# Point mutations in a minibinder against UPF0235 protein DES35_101767

The target is UPF0235 protein DES35_101767 from *Schleiferia thermophila*.

Target sequence: MIWINDAIIMTVKIEAKPNSRKNIIEVVDDFTLKVRIASPPVEGRANKVLIEYLSEIFEISKSKIHLIKGQSSKIKWIKIDLEEDEYRTKIEKIRNHHR

Starting minibinder: SEKLMEKLKEVMIEVLKELFKKFPAKKSLQKKLKKIIKEEKNEDAILAAVFGIFSKEVKKVKDKKERKRLVKLMNQYFAYMFEKFKELEEAEKQ

The two are predicted to dock like this:
């Protein structure tokens, strides 16, 4: 039997679209975000801009945001070091003010 | 590679089997998830479908304390699964 890590994290699916004129975020559901990224579709660069944008929007350090899968995919899996209550507060703020 | 994809699917099924010991779900839902994993060829489609199903199940839970417990389980098991995926992908590329 494998013991699961007790860390408090949120797994979030990102549907990413590079080559946008500006960074835009949409909340699809509590665990899924659509993000248009103001970056050329150069893999490493778009991923860096994505993490920077999420840091701004969530108002948390970049060190709390980890791209764990989908480096070269439009579907990206992000780990955010936030408890559910704090995460939900951030998501609701995004839903109300970012479209 | 077909061999890597087979190993990834085995990890997914094993992780879900362990998760269902603590995450209540109808047998029909468990069978649906296993079918998606076995039959779908696109990894992104599998992960999105499986994650989406758990996200919907969590939304149905009205009790805040139970919902937080289920969200924590979901996140822990998916994080573990992705870590195992990384290990398998690195071993394949050596």
């Amino acid at each position: 039997m494998i013991w699961i890590n007790d860390a408090i994290i949120m797994t979030v699916k990102i549907e990413a679209k590079p080559n946008s004129r500006k960074n835009i975020i949409e909340v699809v559901d509590d665990f899924t975000l659509k993000v248009r990224i103001a970056s050329p579709p150069v893999e490493g660069r778009a991923n860096k801009v994505l993490i920077e944008y999420l840091s701004e929007i969530f108002e948390i350090s970049k060190s709390k945001i980890h791209l764990i899968k989908g480096q070269s995919s439009k579907i990206k899996w992000i780990k955010i070091d936030l408890e559910e209550d704090e995460y939900r507060t951030k998501i609701e703020k995004i839903r109300n003010h970012h479209r | 590679s077909e061999k890597l994809m087979e190993k990834l699917k085995e990890v997914m099924i094993e992780v879900l089997k362990e998760l269902f010991k603590k995450f209540p779900a109808k047998k029909s839902l468990q069978k649906k998830l296993k079918k998606i994993i076995k039959e779908e060829k696109n990894e992104d489609a599998i992960l999105a479908a499986v994650f989406g199903i758990f996200s919907k199940e969590v939304k149905k839970v009205k009790d805040k304390k139970e919902r937080k417990r289920l969200v924590k389980l979901m996140n822990q098991y998916f994080a573990y699964m992705f870590e195992k995926f990384k290990e398998l992908e690195e071993a394949e590329k050596q």

All structures and binding outcomes here are computed predictions rather than experimental measurements.

## 1. Binder position 44

The mutation p.Asp44Met ranks far lower than the starting design, which remains the reference. Asp44, on helix 3, hydrogen-bonds to target Ser73 and rests against target Ile75. With methionine, the binder cannot be placed reliably. A longer, nonpolar side chain probably suits this polar loop contact poorly.

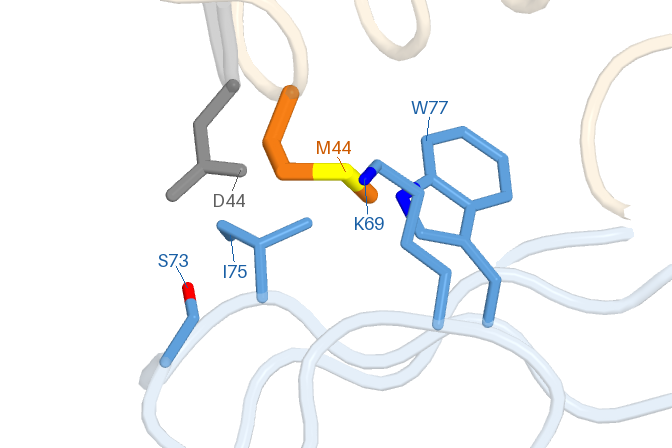
p.Asp44Met overlaid on the reference pose near target Ser73 and Ile75, with the old side chain gray, the new one orange and target residues blue. Here and below, any dashes link polar atoms that lie close in one sampled model; the discussion ignores those that don't recur across predictions.

## 2. Binder position 44

The mutation p.Asp44Asn underperforms the reference in silico and is dropped. Asparagine keeps the hydrogen bond to target Ser73 but loses the contact with target Ile75. It also removes a negative charge, which may matter in binding a region that contains target Lys69.

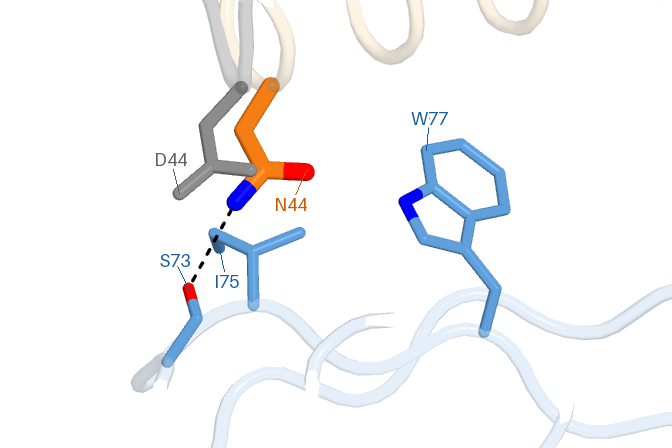
p.Asp44Asn with target Ser73, Ile75 and Trp77.

## 3. Binder position 75

With p.Asn75Tyr, the design is predicted to bind far more weakly, so the reference stands. Asn75, on helix 4, hydrogen-bonds to the backbone of target Ile9 and Thr11 and lies against Ile9 and Met10. The variant yields no dependable binding arrangement, plausibly because an aromatic ring cannot fit so close to the target's main chain.

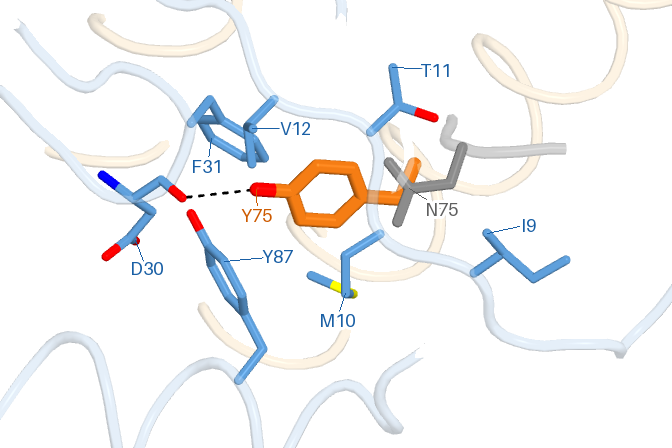
p.Asn75Tyr with target Ile9, Met10, Thr11 and Phe31.

## 4. Binder position 67

The mutation p.Arg67His ranks about level with the reference and is not kept. On helix 4, Arg67 forms a salt bridge with target Glu84 but sits near the like-charged target Arg88. Histidine hydrogen-bonds to Glu84 instead, and relief from repulsion may offset the lost ion pair.

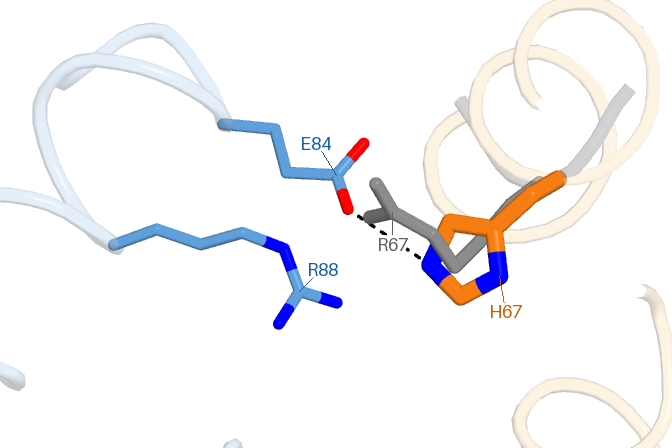
p.Arg67His with target Glu84 and Arg88.

## 5. Binder position 75

The p.Asn75Thr variant ranks lower and is discarded. Threonine retains the hydrogen bond to the target Ile9 backbone and contacts Met10 and Thr11, but no longer packs against Ile9. It bonds to Thr11 through its own backbone, whereas asparagine uses its side chain. Its branched shape may fit awkwardly here.

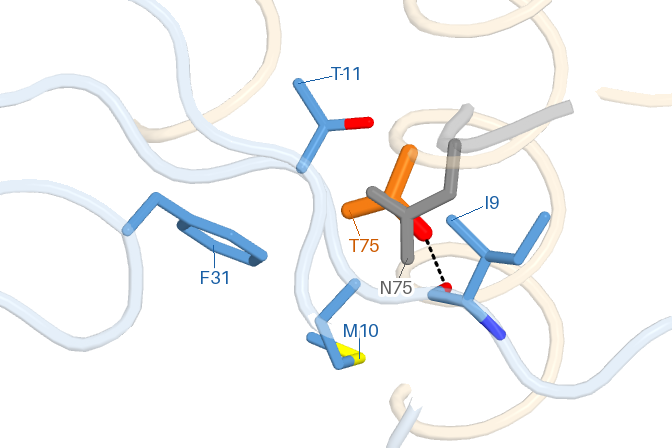
p.Asn75Thr with target Ile9, Met10 and Thr11.

## 6. Binder position 43

Predicted binding is essentially unchanged by p.Glu43Asp, and the reference stays. Both acids reach from helix 3 to form a salt bridge with target Lys69, suggesting that charge matters more than length. Elsewhere, binder Val58 loses contact with target Phe31 at no evident cost.

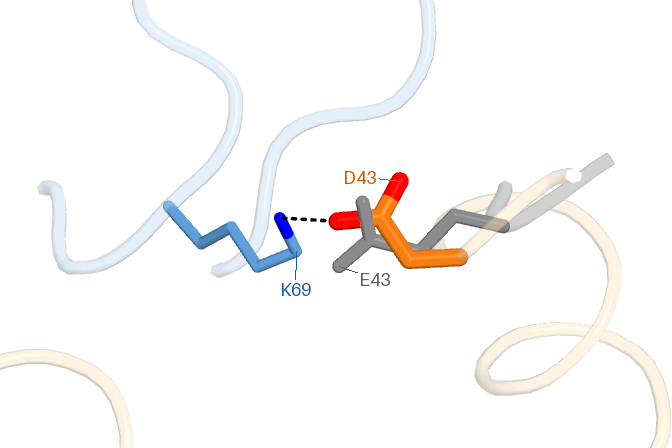
p.Glu43Asp with target Lys69.

## 7. Binder position 75

The mutation p.Asn75Ser outperforms the reference in silico and is carried forward. Serine gives up the hydrogen bond to target Ile9 but nestles against Ile9, Met10 and Thr11, bonding to Thr11 through both its hydroxyl and its backbone. Neighboring binder Gln76 gains a hydrogen bond to the target Ala7 backbone. Taken with the tyrosine and threonine results, this suggests that a small, unbranched polar residue lets helix 4 settle against the target strand.

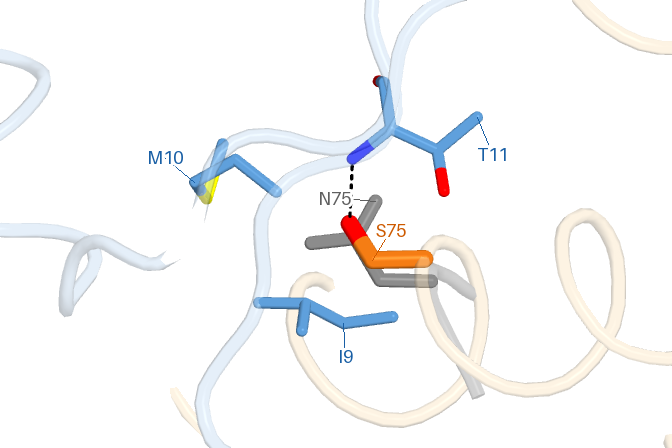
p.Asn75Ser with target Ile9, Met10 and Thr11.

## 8. Binder position 51

The p.Phe51Leu variant is predicted to bind more weakly than the new reference and is set aside. From helix 3, Phe51 spans target Thr11, Lys13, Phe31 and Trp77, whereas leucine reaches only Phe31 and Trp77. Binder Phe78 picks up contacts with Thr11 and Trp77, but the binder's Asp44 hydrogen bond and Glu89 salt bridge disappear. This broad patch appears to need the larger ring.

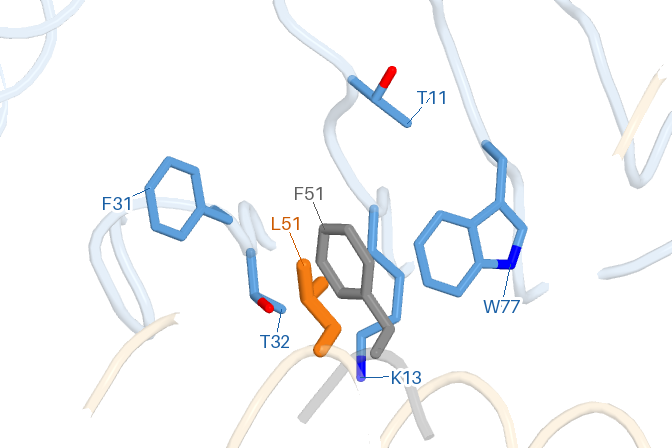
p.Phe51Leu with target Thr11, Lys13, Phe31 and Trp77.

## 9. Binder position 27

The charge reversal p.Lys27Glu leaves the ranking about where it was and is not adopted. Neither side chain at this helix 2 position makes lasting contact with the target, consistent with the neutral result.

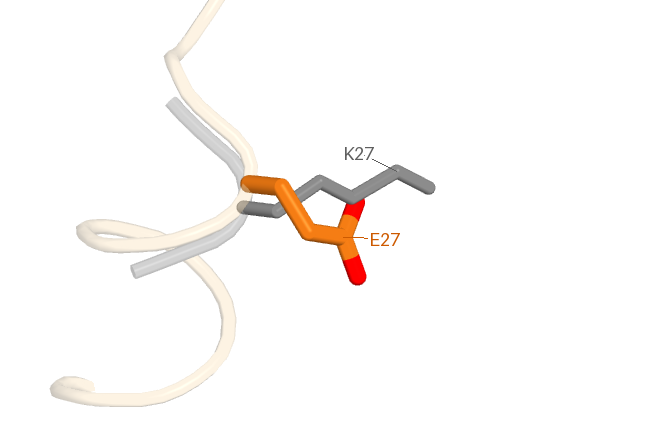
p.Lys27Glu, with no target residue near enough to draw.

## 10. Binder position 74

The p.Met74Gln variant performs much like the reference in silico, so methionine stays. Met74, on helix 4, packs against target Phe31, which the more polar glutamine only grazes. Binder Asp44 also loses its contact with target Ile75. Neither contact appears essential.

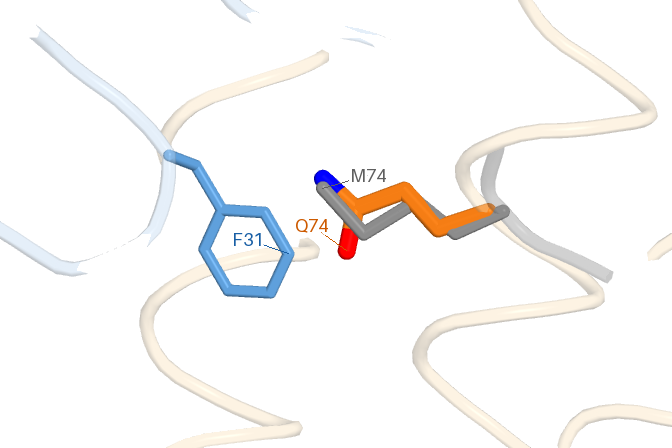
p.Met74Gln with target Phe31.

## 11. Binder position 82

The mutation p.Phe82Tyr ranks far lower and is rejected. Phe82, on helix 4, sits against target Ile68, Lys69 and Trp77, while the tyrosine variant has no convincing modelled placement. The added hydroxyl may crowd this largely nonpolar site or be buried without a partner.

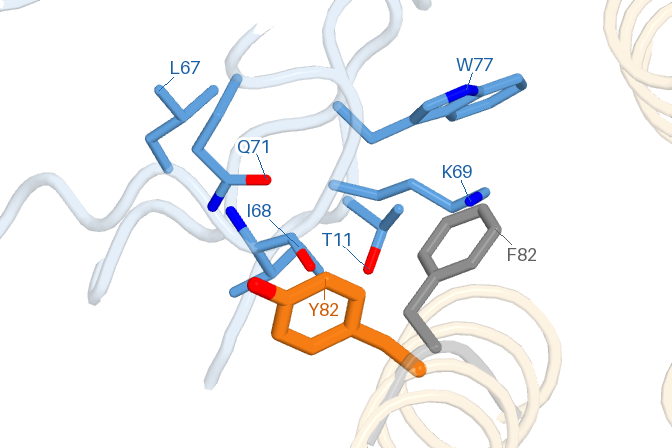
p.Phe82Tyr overlaid on the reference pose near target Ile68, Lys69 and Trp77.

## 12. Binder position 89

No clear change in predicted binding follows p.Glu89Gln, and the reference holds. Glu89, on helix 4, forms a salt bridge with target Lys69, which neutral glutamine merely brushes. Binder Glu43 also pairs with that lysine, perhaps making Glu89 dispensable.

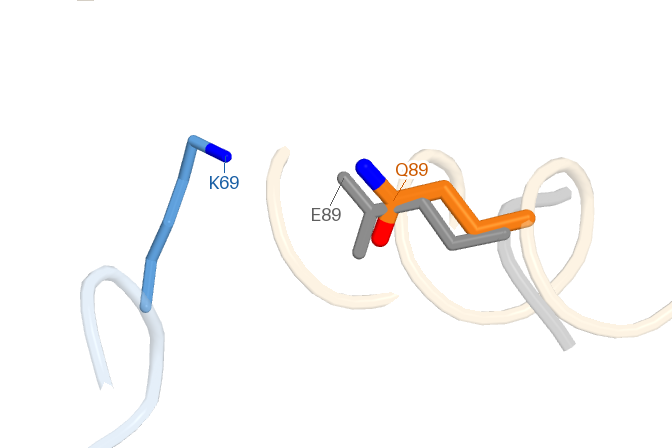
p.Glu89Gln with target Lys69.

## 13. Binder position 55

The p.Ser55Ala variant ranks on a par with the reference and is not retained. Both small residues lie against target Phe31 from helix 3, so the serine hydroxyl seems to add little.

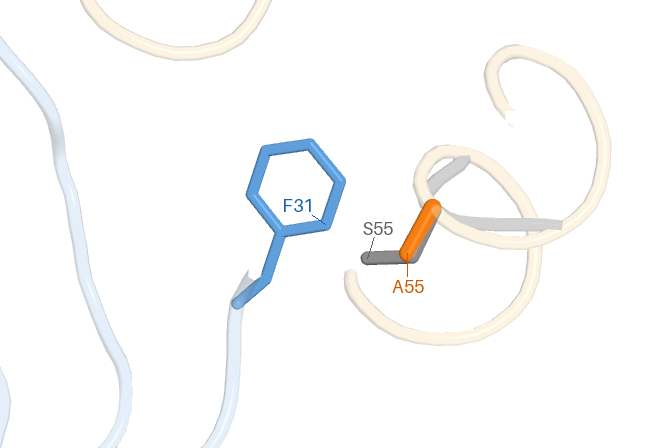
p.Ser55Ala with target Phe31.

## 14. Binder position 76

With p.Gln76Leu, the design underperforms in silico, and glutamine is kept. Gln76, on helix 4, contacts target Ile4 and Ile9 and hydrogen-bonds to Asp6 and the Ala7 backbone. Leucine makes no sustained target contact. Elsewhere, binder Ser75 gains a hydrogen bond and Glu43 and Arg67 gain packing, while Asp44 and Ser55 lose their contacts. Despite its isoleucines, this target loop seems to favor a polar partner.

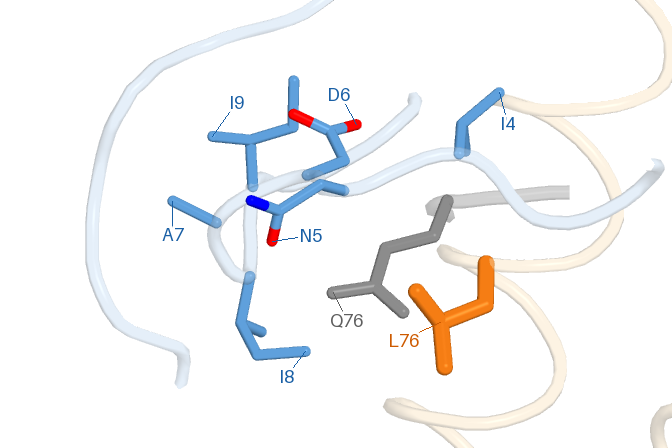
p.Gln76Leu with target Ile4, Asp6, Ala7 and Ile9.

## 15. Binder position 82

The p.Phe82Leu variant is predicted to bind more tightly and becomes the reference. Leucine preserves the packing against target Ile68, Lys69 and Trp77. Binder Glu83 now reaches Ile68, while binder Asp44 loses contact with target Ile75. Given the tyrosine result, the site probably has limited room and prefers a compact nonpolar side chain.

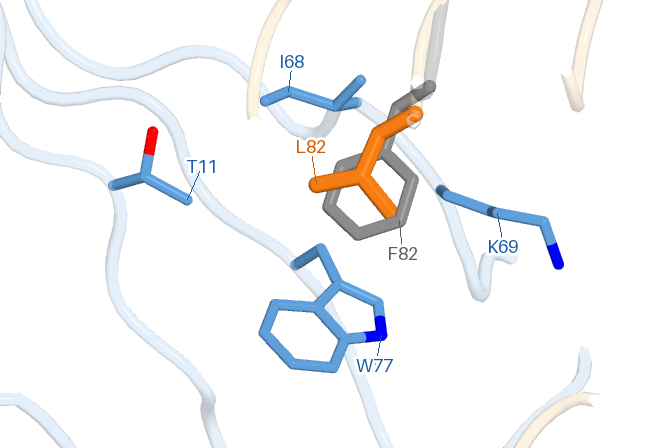
p.Phe82Leu with target Ile68, Lys69 and Trp77.

## 16. Binder position 34

The mutation p.Lys34Ile ranks far lower and is discarded. Neither residue at this helix 2 position stays in contact with the target. Elsewhere, packing is lost against target Ile2, Phe31 and Glu84, while binder Asp44 gains a salt bridge to target Lys69 and binder Phe78 reaches target Thr11. These shifts do not clearly explain so large a drop.

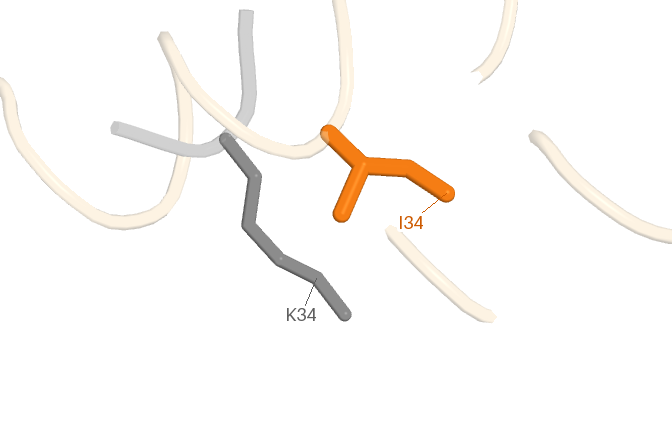
p.Lys34Ile, with no target residue close enough to show.

## 17. Binder position 86

Predicted binding with p.Lys86Leu is comparable to the reference, which is retained. Lys86, on helix 4, only skims target Ile68 and Gln71, and leucine only skims Ile68, so the added hydrophobicity finds little purchase. The salt bridge between binder Lys64 and target Asp85 is also lost without evident effect.

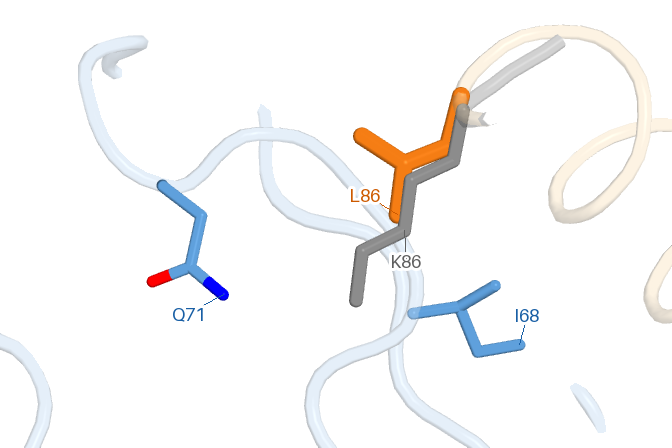
p.Lys86Leu with target Ile68 and Gln71.

## Final design

The best design, p.Asn75Ser/p.Phe82Leu, ranks far higher than the starting one and has a confidently predicted interface.

Final sequence: SEKLMEKLKEVMIEVLKELFKKFPAKKSLQKKLKKIIKEEKNEDAILAAVFGIFSKEVKKVKDKKERKRLVKLMSQYFAYMLEKFKELEEAEKQ

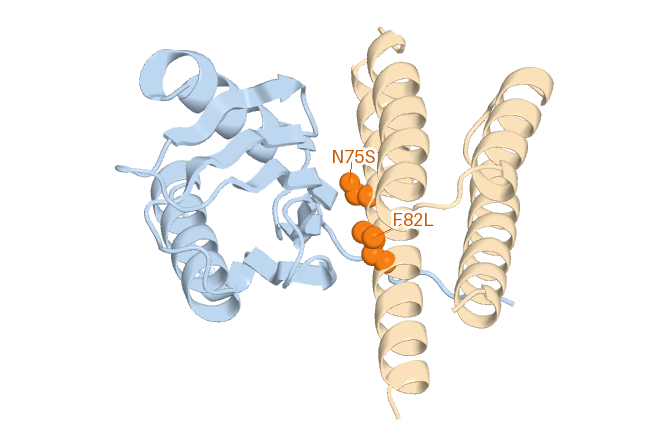
The final complex, with the target pale blue, the binder pale orange and the side chains of p.Asn75Ser/p.Phe82Leu as orange spheres.

## What the predictions favor against this target

Binder helices 3 and 4 carry most of the modelled interface. The predictions favor a broad aromatic ring at position 51, across target Thr11, Lys13, Phe31 and Trp77, and a compact hydrophobe, leucine, at 82, against target Ile68, Lys69 and Trp77. Among polar contacts, they favor serine at 75 beside the target Thr11 backbone, glutamine at 76 for target Asp6 and Ala7, and aspartate at 44 for target Ser73.

Binder positions 27, 43, 55, 67, 74, 86 and 89 each tolerate the substitution tried. The predictions disfavor bulk or branching at 75, tyrosine at 82, shrinking 51 to leucine, a hydrophobe at 76 and uncharged replacements at 44. They also disfavor isoleucine at 34, a reminder that a position away from the interface is not always free to change.